Client: I want to understand the surface my minibinder covers on an autophagy-related protein from a viral metagenome.

Target: MTDAAYKALDFFEHGKVYFTKKILFKDRHSFEKRSSEANKIMEKYSNRIPVICECIGEGLPKIDRNKYLAPSDLSMAQFLYVIRKRIKIKPEQSIYIFVGNSVVVAGCQTIGTVYEHHKDLDGFLYTYYSGENTFG

Starting binder: NIRSFLADIYKALGGNDMKFLKALIEILKYLDRYKEENPDLSEEVQKDIDSTDKVVEEVIDEILIFKGDGDSSNQ

In silico complex, binder last:
């Protein structure tokens, strides 16, 4: 019932429709504010990476905190483990994490290495999680 | 006295937040693996493990969650 009503409401946003269009961090905050915040924190902590983690798929719970300050030598796999615990999904459930423009990275890479290659212009590293592994 | 135990680990790691965070994540992995390998745990032991897990997660949050100045949605 609620899902059907929400899908109908989302119909007018048009395009290739995911029936639950989410308002993302970039949609909620101006580039100037995002950039100022990222620069400020990177000046204060030289070995920490400001990371945004948001849900983009259906069927997974919304994470209650989407802003993180991760040590640069923390691996992507370690970060994902914390995310899985936080969104309370079962170990057997599939979760896929995407970085930047939908790039999948090896879990053994450190967040610092991923940041250097995939950081946004605003200075944040954007990560997204989904129960779906492709857009195809 | 789980927080006291974690504080001892923090000291043993030289007060290094990054080493501490990695150790906390390994503790979470250990607790999860222990529950998987011991599905017949008593309800009391299960509660003790879950309580430990919650405290470890709270300490991880103190390190990992970004608390920037001024929420952009604040007045």

Consultant: It covers a strand around the target's Tyr68 and Leu69, a helix bearing Tyr81, Val82, Lys85 and Arg86, and a patch around Ile41 and Phe124. Your binder meets these with its second and third helices and the loop that follows. All structures and binding effects here are computed, with none measured.

Client: What about E57Y with D61N? In the binder's third helix, Glu57 rests against target Lys85 and Asp61 forms a salt bridge with target Arg86.

Consultant: That design comes out behind the start in the prediction. Tyr57 reaches both residues and hydrogen-bonds to the Arg86 backbone, while Asn61 trades the salt bridge for a hydrogen bond. Removing two acids beside a positive patch may be the cost.

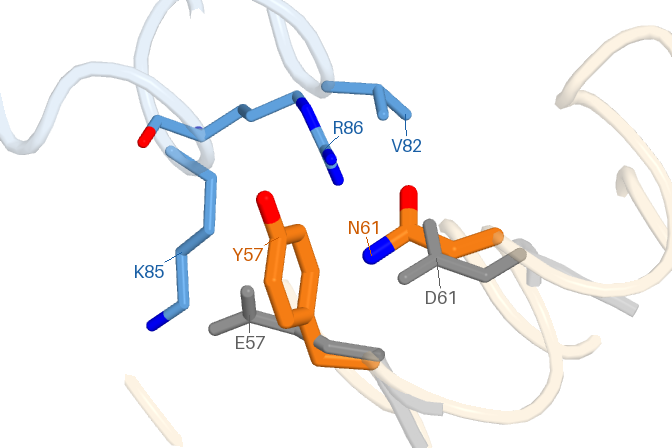
E57Y and D61N near target Lys85 and Arg86, with old side chains gray, new ones orange and target residues blue. Each close-up shows one of several predicted models, with close polar atoms joined by dashes; the text follows the consensus of the predictions, so the two can differ.

Client: And E26N with S72F? Neither Glu26 in the binder's second helix nor Ser72 in its loop has a lasting target contact.

Consultant: It ranks level with the start, which remains the working design. Asn26 stays clear, while Phe72 meets target Phe25, His29, Arg34, Glu37 and Phe124. These new contacts bring no evident gain.

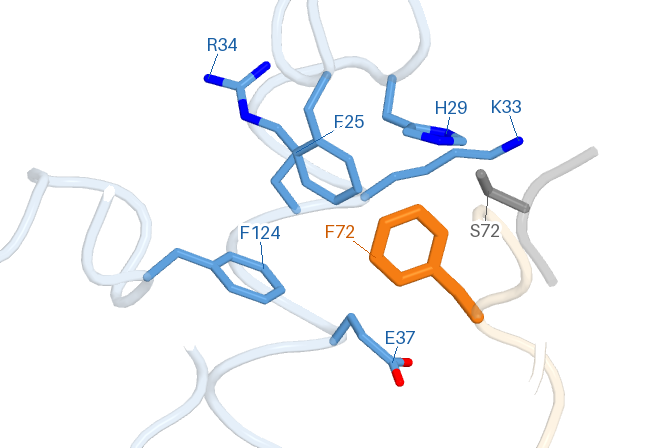
S72F near target Phe25, His29 and Glu37, with the old binder overlaid on the new pose.

Client: L28I and D32W? In the second helix, Leu28 touches target Lys85, and Asp32 both salt-bridges to it and hydrogen-bonds to target Tyr81.

Consultant: This design is far less likely to bind, by the model, which finds no reliable placement for it. Tryptophan cannot supply the acid's charge, a plausible cause, though the branched isoleucine could also contribute.

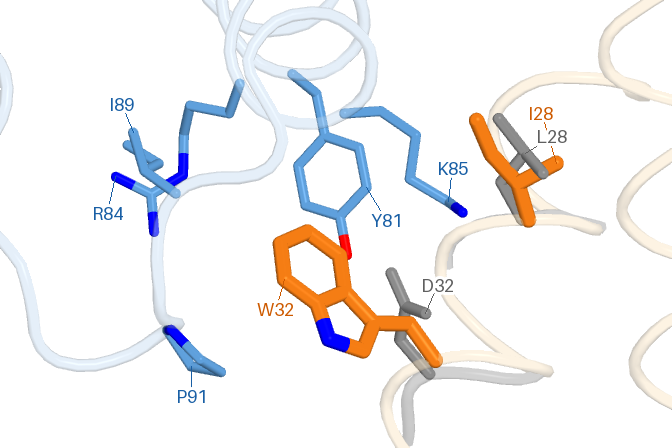
L28I and D32W near target Tyr81 and Lys85.

Client: Suppose D32S is paired with L64A. Besides Asp32's polar links, that affects binder Leu64, which touches target Ala70 and Val82 and makes a backbone hydrogen bond with Leu69.

Consultant: It scores far below the working design, and its pose is uncertain. Serine lacks the charge and alanine offers much less hydrophobic surface, so either mutation could be responsible.

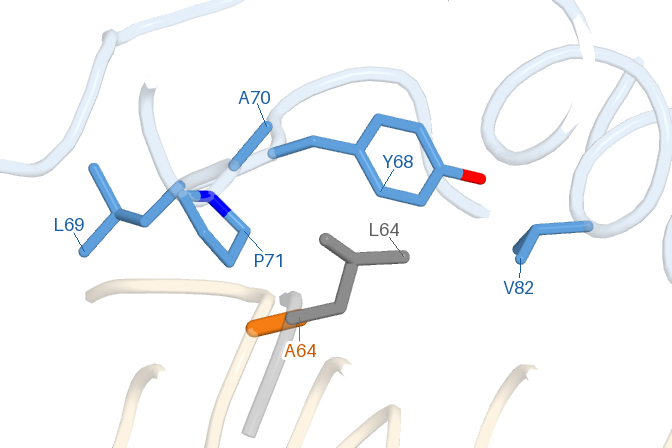
L64A near target Leu69, Ala70 and Val82.

Client: How do I65F and S72Y fare? Binder Ile65, at the start of the loop, lies against target Arg65 and Tyr68, while Ser72 is free.

Consultant: The pair is computed to be unfavorable. Phe65 keeps those neighbors and adds target Arg86, and Tyr72 touches target Glu37. The contacts alone don't explain the drop.

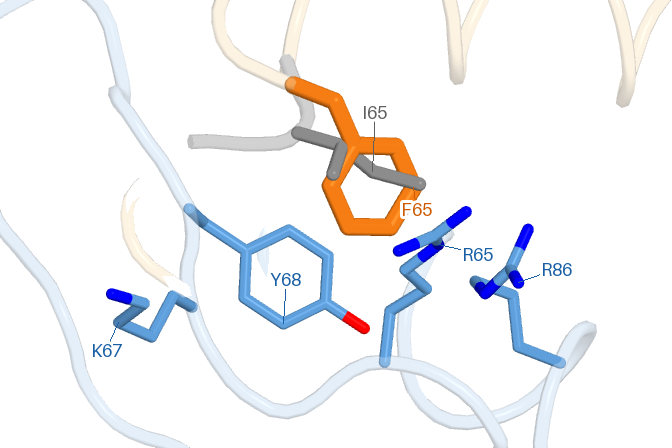
I65F near target Arg65, Tyr68 and Arg86.

Client: Consider I25L with D32Y. Binder Ile25 sits against target Gln78 and Val82, on the same helix that Asp32 grips through Tyr81 and Lys85.

Consultant: This ranks far lower, with no dependable pose. Every replacement of Asp32 so far has ended this way, which suggests the acid is an anchor, although each came with another mutation.

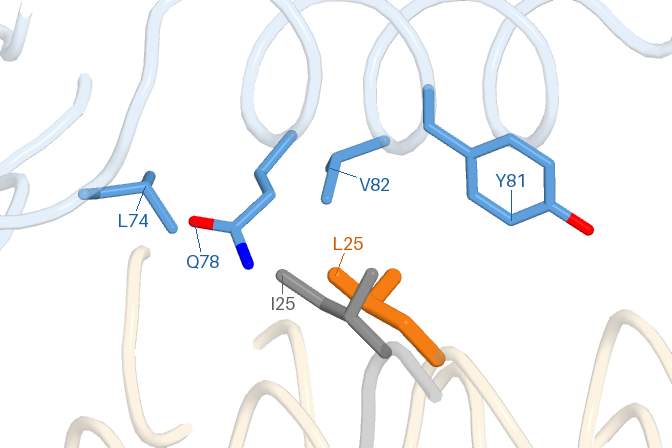
I25L near target Gln78, Tyr81 and Val82.

Client: What of L64K and F66H? Leu64 covers target Ala70 and Val82. Binder Phe66 nestles among target Glu37, Ile41, Lys67, Tyr68 and Phe124, with a backbone hydrogen bond to Lys67.

Consultant: The design falls far behind in the prediction, and the model cannot place it with confidence. Both mutations put polar groups against largely hydrophobic surfaces, where shedding water is probably costly.

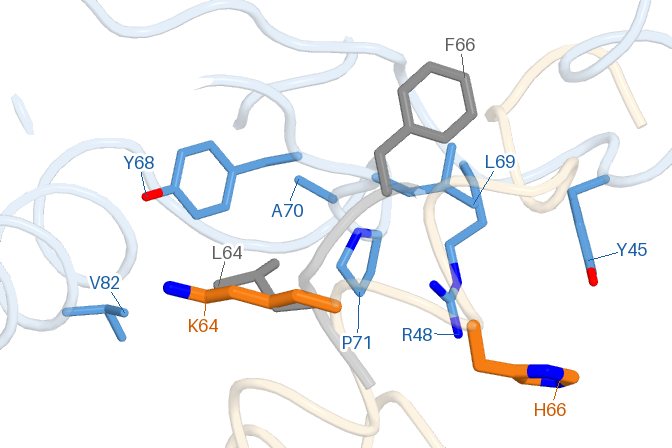
L64K and F66H near target Tyr68, Leu69 and Val82, with the variant overlaid on the earlier pose.

Client: And K29L with S72P? Binder Lys29 leans on target Tyr81, and Ser72 has no regular partner.

Consultant: It scores below the working design. Leu29 still touches Tyr81, binder Leu28 now does too, and Pro72 stays off the target. Lysine may suit that aromatic ring better, or proline may constrain the loop awkwardly.

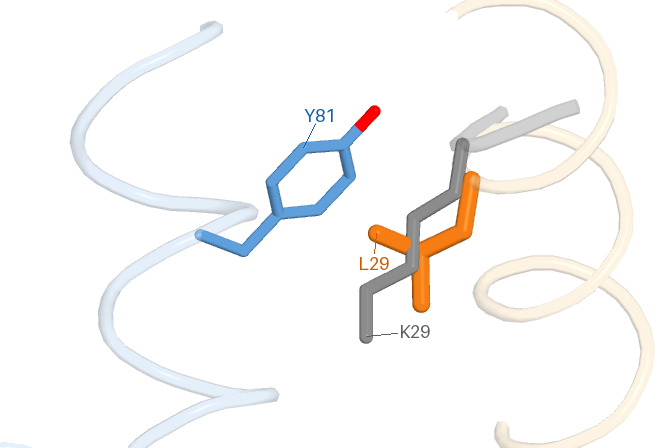
K29L beside target Tyr81.

Client: Take E26S and I65M. Binder Glu26 is away from the interface, and Ile65 contacts target Arg65 and Tyr68.

Consultant: The prediction is essentially unchanged, so we stay with the start. Ser26 remains free, and Met65 keeps Arg65 but loses Tyr68. Binder Asp61 gains a salt bridge to Arg65, while Phe66 gains target Pro50 and loses its backbone bond to Lys67. These changes may cancel out.

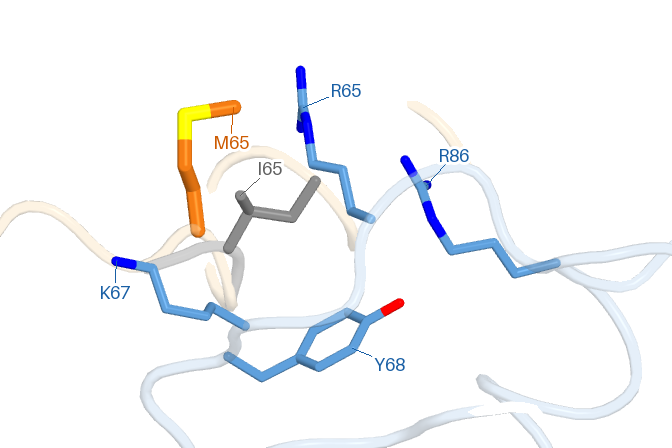
I65M near target Arg65 and Tyr68.

Client: What happens with D61G and S73K? Asp61 has that salt bridge to target Arg86, and Ser73, in the binder's loop, makes no consistent contact.

Consultant: This comes out ahead in the prediction and becomes the working design. Gly61 only grazes Arg86, while Lys73 lies against target Arg65. Binder Asn74 now touches target Asn66 and hydrogen-bonds to the backbone of target Ile63. A resettled loop may explain the gain, though neither mutation can be credited alone. The Asp61 salt bridge appears dispensable.

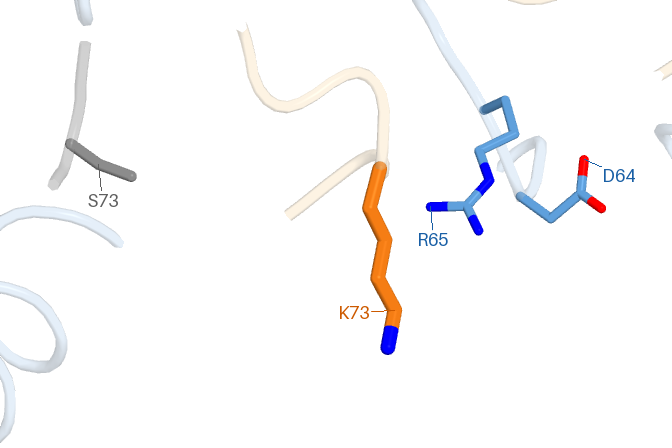
S73K near target Asp64 and Arg65, with the old binder overlaid on the new pose.

Client: Building on that, K22D and F66W? Lys22, in the second helix, just brushes target Asp73, Leu74 and Gln78. Phe66 now touches target Glu37, Ile41, Pro50, Lys67, Tyr68 and Leu69.

Consultant: The design is more likely to bind, by the model, and both mutations carry forward. Asp22 hydrogen-bonds to Gln78. Trp66 keeps the phenylalanine's contacts, backbone bond included, and also reaches target Phe124, so the larger ring probably fills the pocket better. That comes despite binder Leu21, Leu64 and Lys73 losing target Leu74, Ala70 and Arg65, respectively.

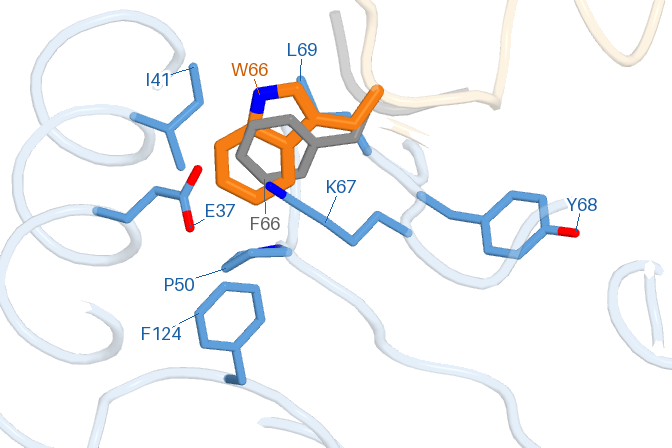
F66W among target Ile41, Pro50, Tyr68, Leu69 and Phe124.

Client: How about M18I with W66F? Met18, in the second helix, spans target Pro71, Asp73 and Leu74, and Trp66 occupies the pocket you just described.

Consultant: That scores far below the working design. Ile18 loses Asp73, and Phe66 loses Pro50 and Leu69. This fits a preference for tryptophan, but phenylalanine served in earlier designs, so the shorter, branched residue at 18 may share the cost.

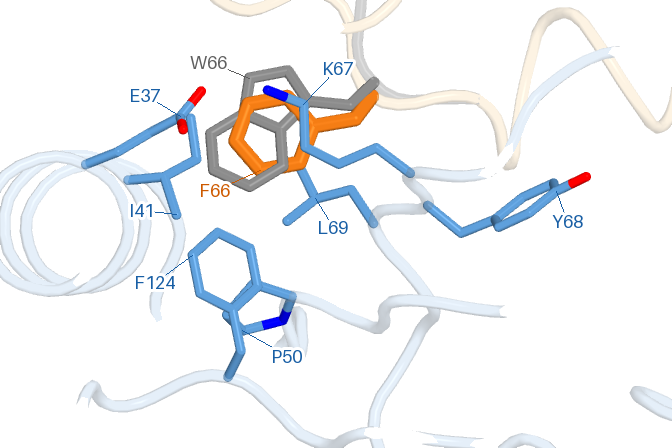
W66F among target Ile41, Pro50, Leu69 and Phe124.

Client: L64W and D69W? Binder Leu64 now touches target Leu74 and Val82, and Asp69 in the loop skims target Glu37 and Lys67.

Consultant: They are computed to be strongly unfavorable. Trp64 adds target Tyr68 and Phe79. Trp69 spreads over target Phe25, His29, Lys33 and Arg34 and hydrogen-bonds to Glu37. However, binder Trp66 loses Pro50, so the added bulk may disturb its seating.

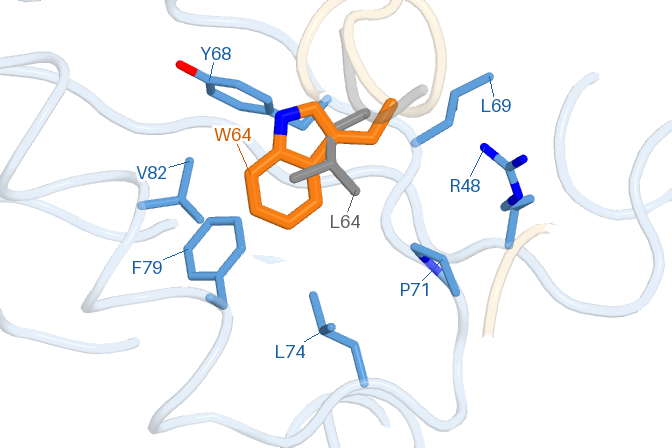
L64W among target Tyr68, Leu74, Phe79 and Val82.

Client: What about I25V and L28V? Binder Ile25 contacts target Gln78 and Val82, and Leu28 contacts target Tyr81 and Lys85.

Consultant: The design ranks lower. Val28 keeps both neighbors, but Val25 no longer reaches Val82. Binder Leu21 and Leu64 regain target Leu74 and Ala70, yet the smaller side chains probably fit the target helix more loosely, and valine is also a poorer helix former.

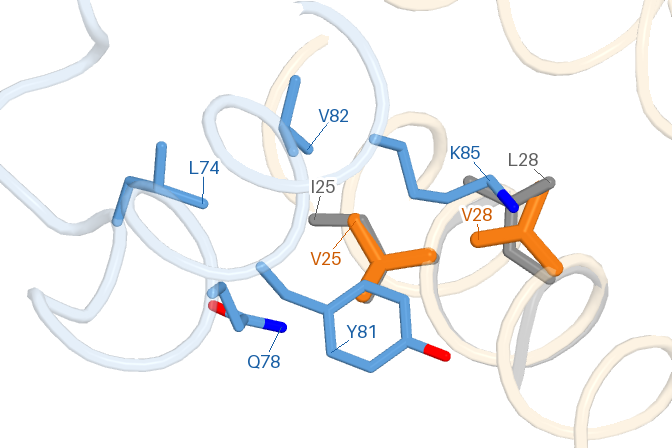
I25V and L28V near target Gln78, Tyr81, Val82 and Lys85.

Client: And L28Y with L64M? Those binder leucines sit against target Tyr81 and Lys85, and Leu74 and Val82, respectively.

Consultant: This is less likely to bind, by the model. Tyr28 keeps the same partners, and Met64 adds target Tyr68 and Phe79 while retaining the backbone bond to Leu69. The contacts offer no clear cause, though leucine's shape may simply fit better.

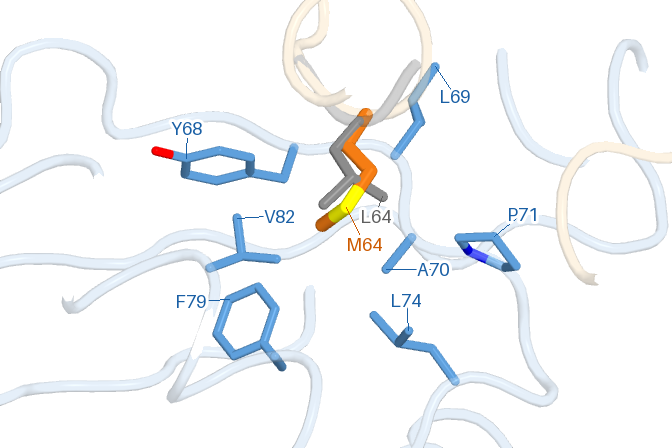
L64M among target Tyr68, Leu74, Phe79 and Val82.

Client: Consider I60F and I65Y. Ile60, in the third helix, touches target Val82, and Ile65 touches target Arg65 and Tyr68.

Consultant: They land far behind in the prediction. Phe60 keeps Val82 and Tyr65 adds a hydrogen bond to target Arg86, with a few other contacts appearing nearby. But binder Ile25 and Leu64 both lose Val82, and Trp66 loses Tyr68. The rings seem to crowd their neighbors out of the core.

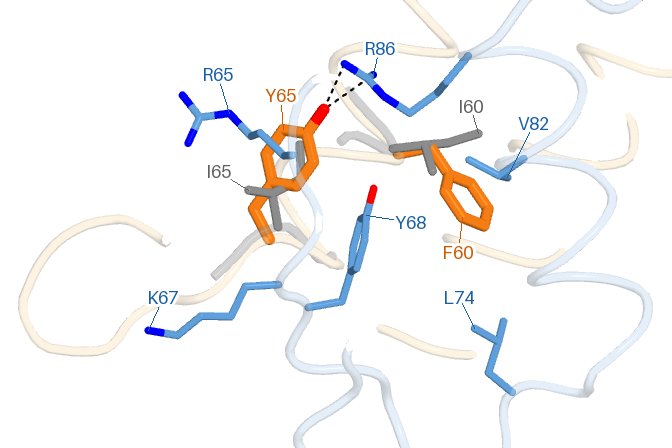
I60F and I65Y near target Arg65, Tyr68, Val82 and Arg86.

Client: What do D22S and K73T do? Binder Asp22 hydrogen-bonds to target Gln78, and Lys73 now only glances off target Arg28.

Consultant: The design scores about even with the working design, which stays. Ser22 preserves the Gln78 bond, so a charge there may be unnecessary. Thr73 meets target Phe25, His29 and Lys33 and hydrogen-bonds to Glu37 and Lys67, again without a net gain from the loop's new contacts.

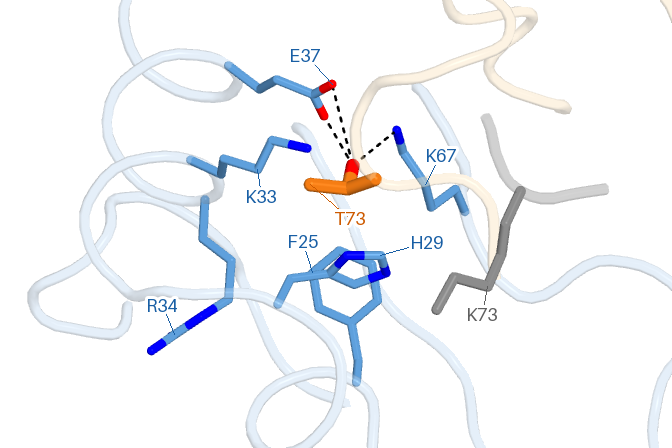
K73T near target His29, Glu37 and Lys67, with the old binder overlaid on the new pose.

Client: Which design is best overall?

Consultant: The one carrying K22D, D61G, F66W and S73K. It ranks far higher than the start, and its interface is predicted with confidence.

Final binder: NIRSFLADIYKALGGNDMKFLDALIEILKYLDRYKEENPDLSEEVQKDIDSTDKVVEEVIGEILIWKGDGDSKNQ

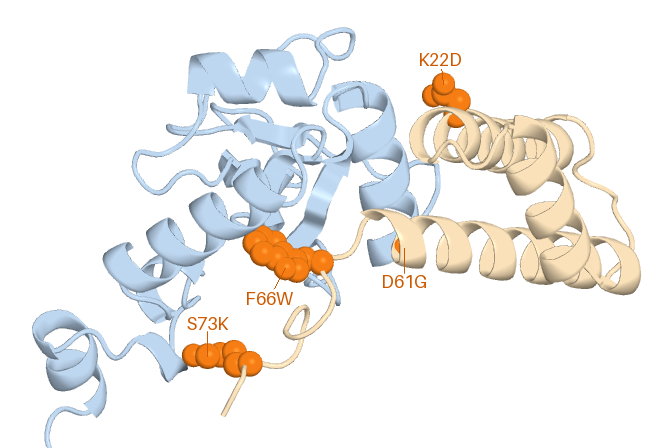
The final complex, with the target pale blue, the binder pale orange and side chains that differ from the start as orange spheres.

Client: So what does this target want from a binder?

Consultant: The predictions favor a large aromatic at binder position 66, preferably tryptophan, among target Ile41, Pro50, Tyr68 and Phe124. The backbones of binder residues 64 and 66 pair with the target strand at Leu69 and Lys67. Beside that, they favor medium aliphatic side chains: Leu64, Ile60 and Ile25 around target Val82, Leu28 against Tyr81 and Lys85, Met18 over Pro71 and Leu74, and Ile65 against Tyr68.

Acids face the target's positive charges: binder Asp32 and Asp53 at Lys85, Asp17 at Arg48, Glu57 at Arg86 and Asp71 at Arg65. A small hydrogen-bonding residue at 22 suits target Gln78.

The predictions argue against replacing Asp32, putting polar residues at 64 or 66, shrinking the aliphatic core, or adding rings at 60, 64 or 65. Extra loop contacts toward target Phe25 and His29 bring no predicted benefit in these designs. Since mutations came in pairs, each single-position preference remains an inference.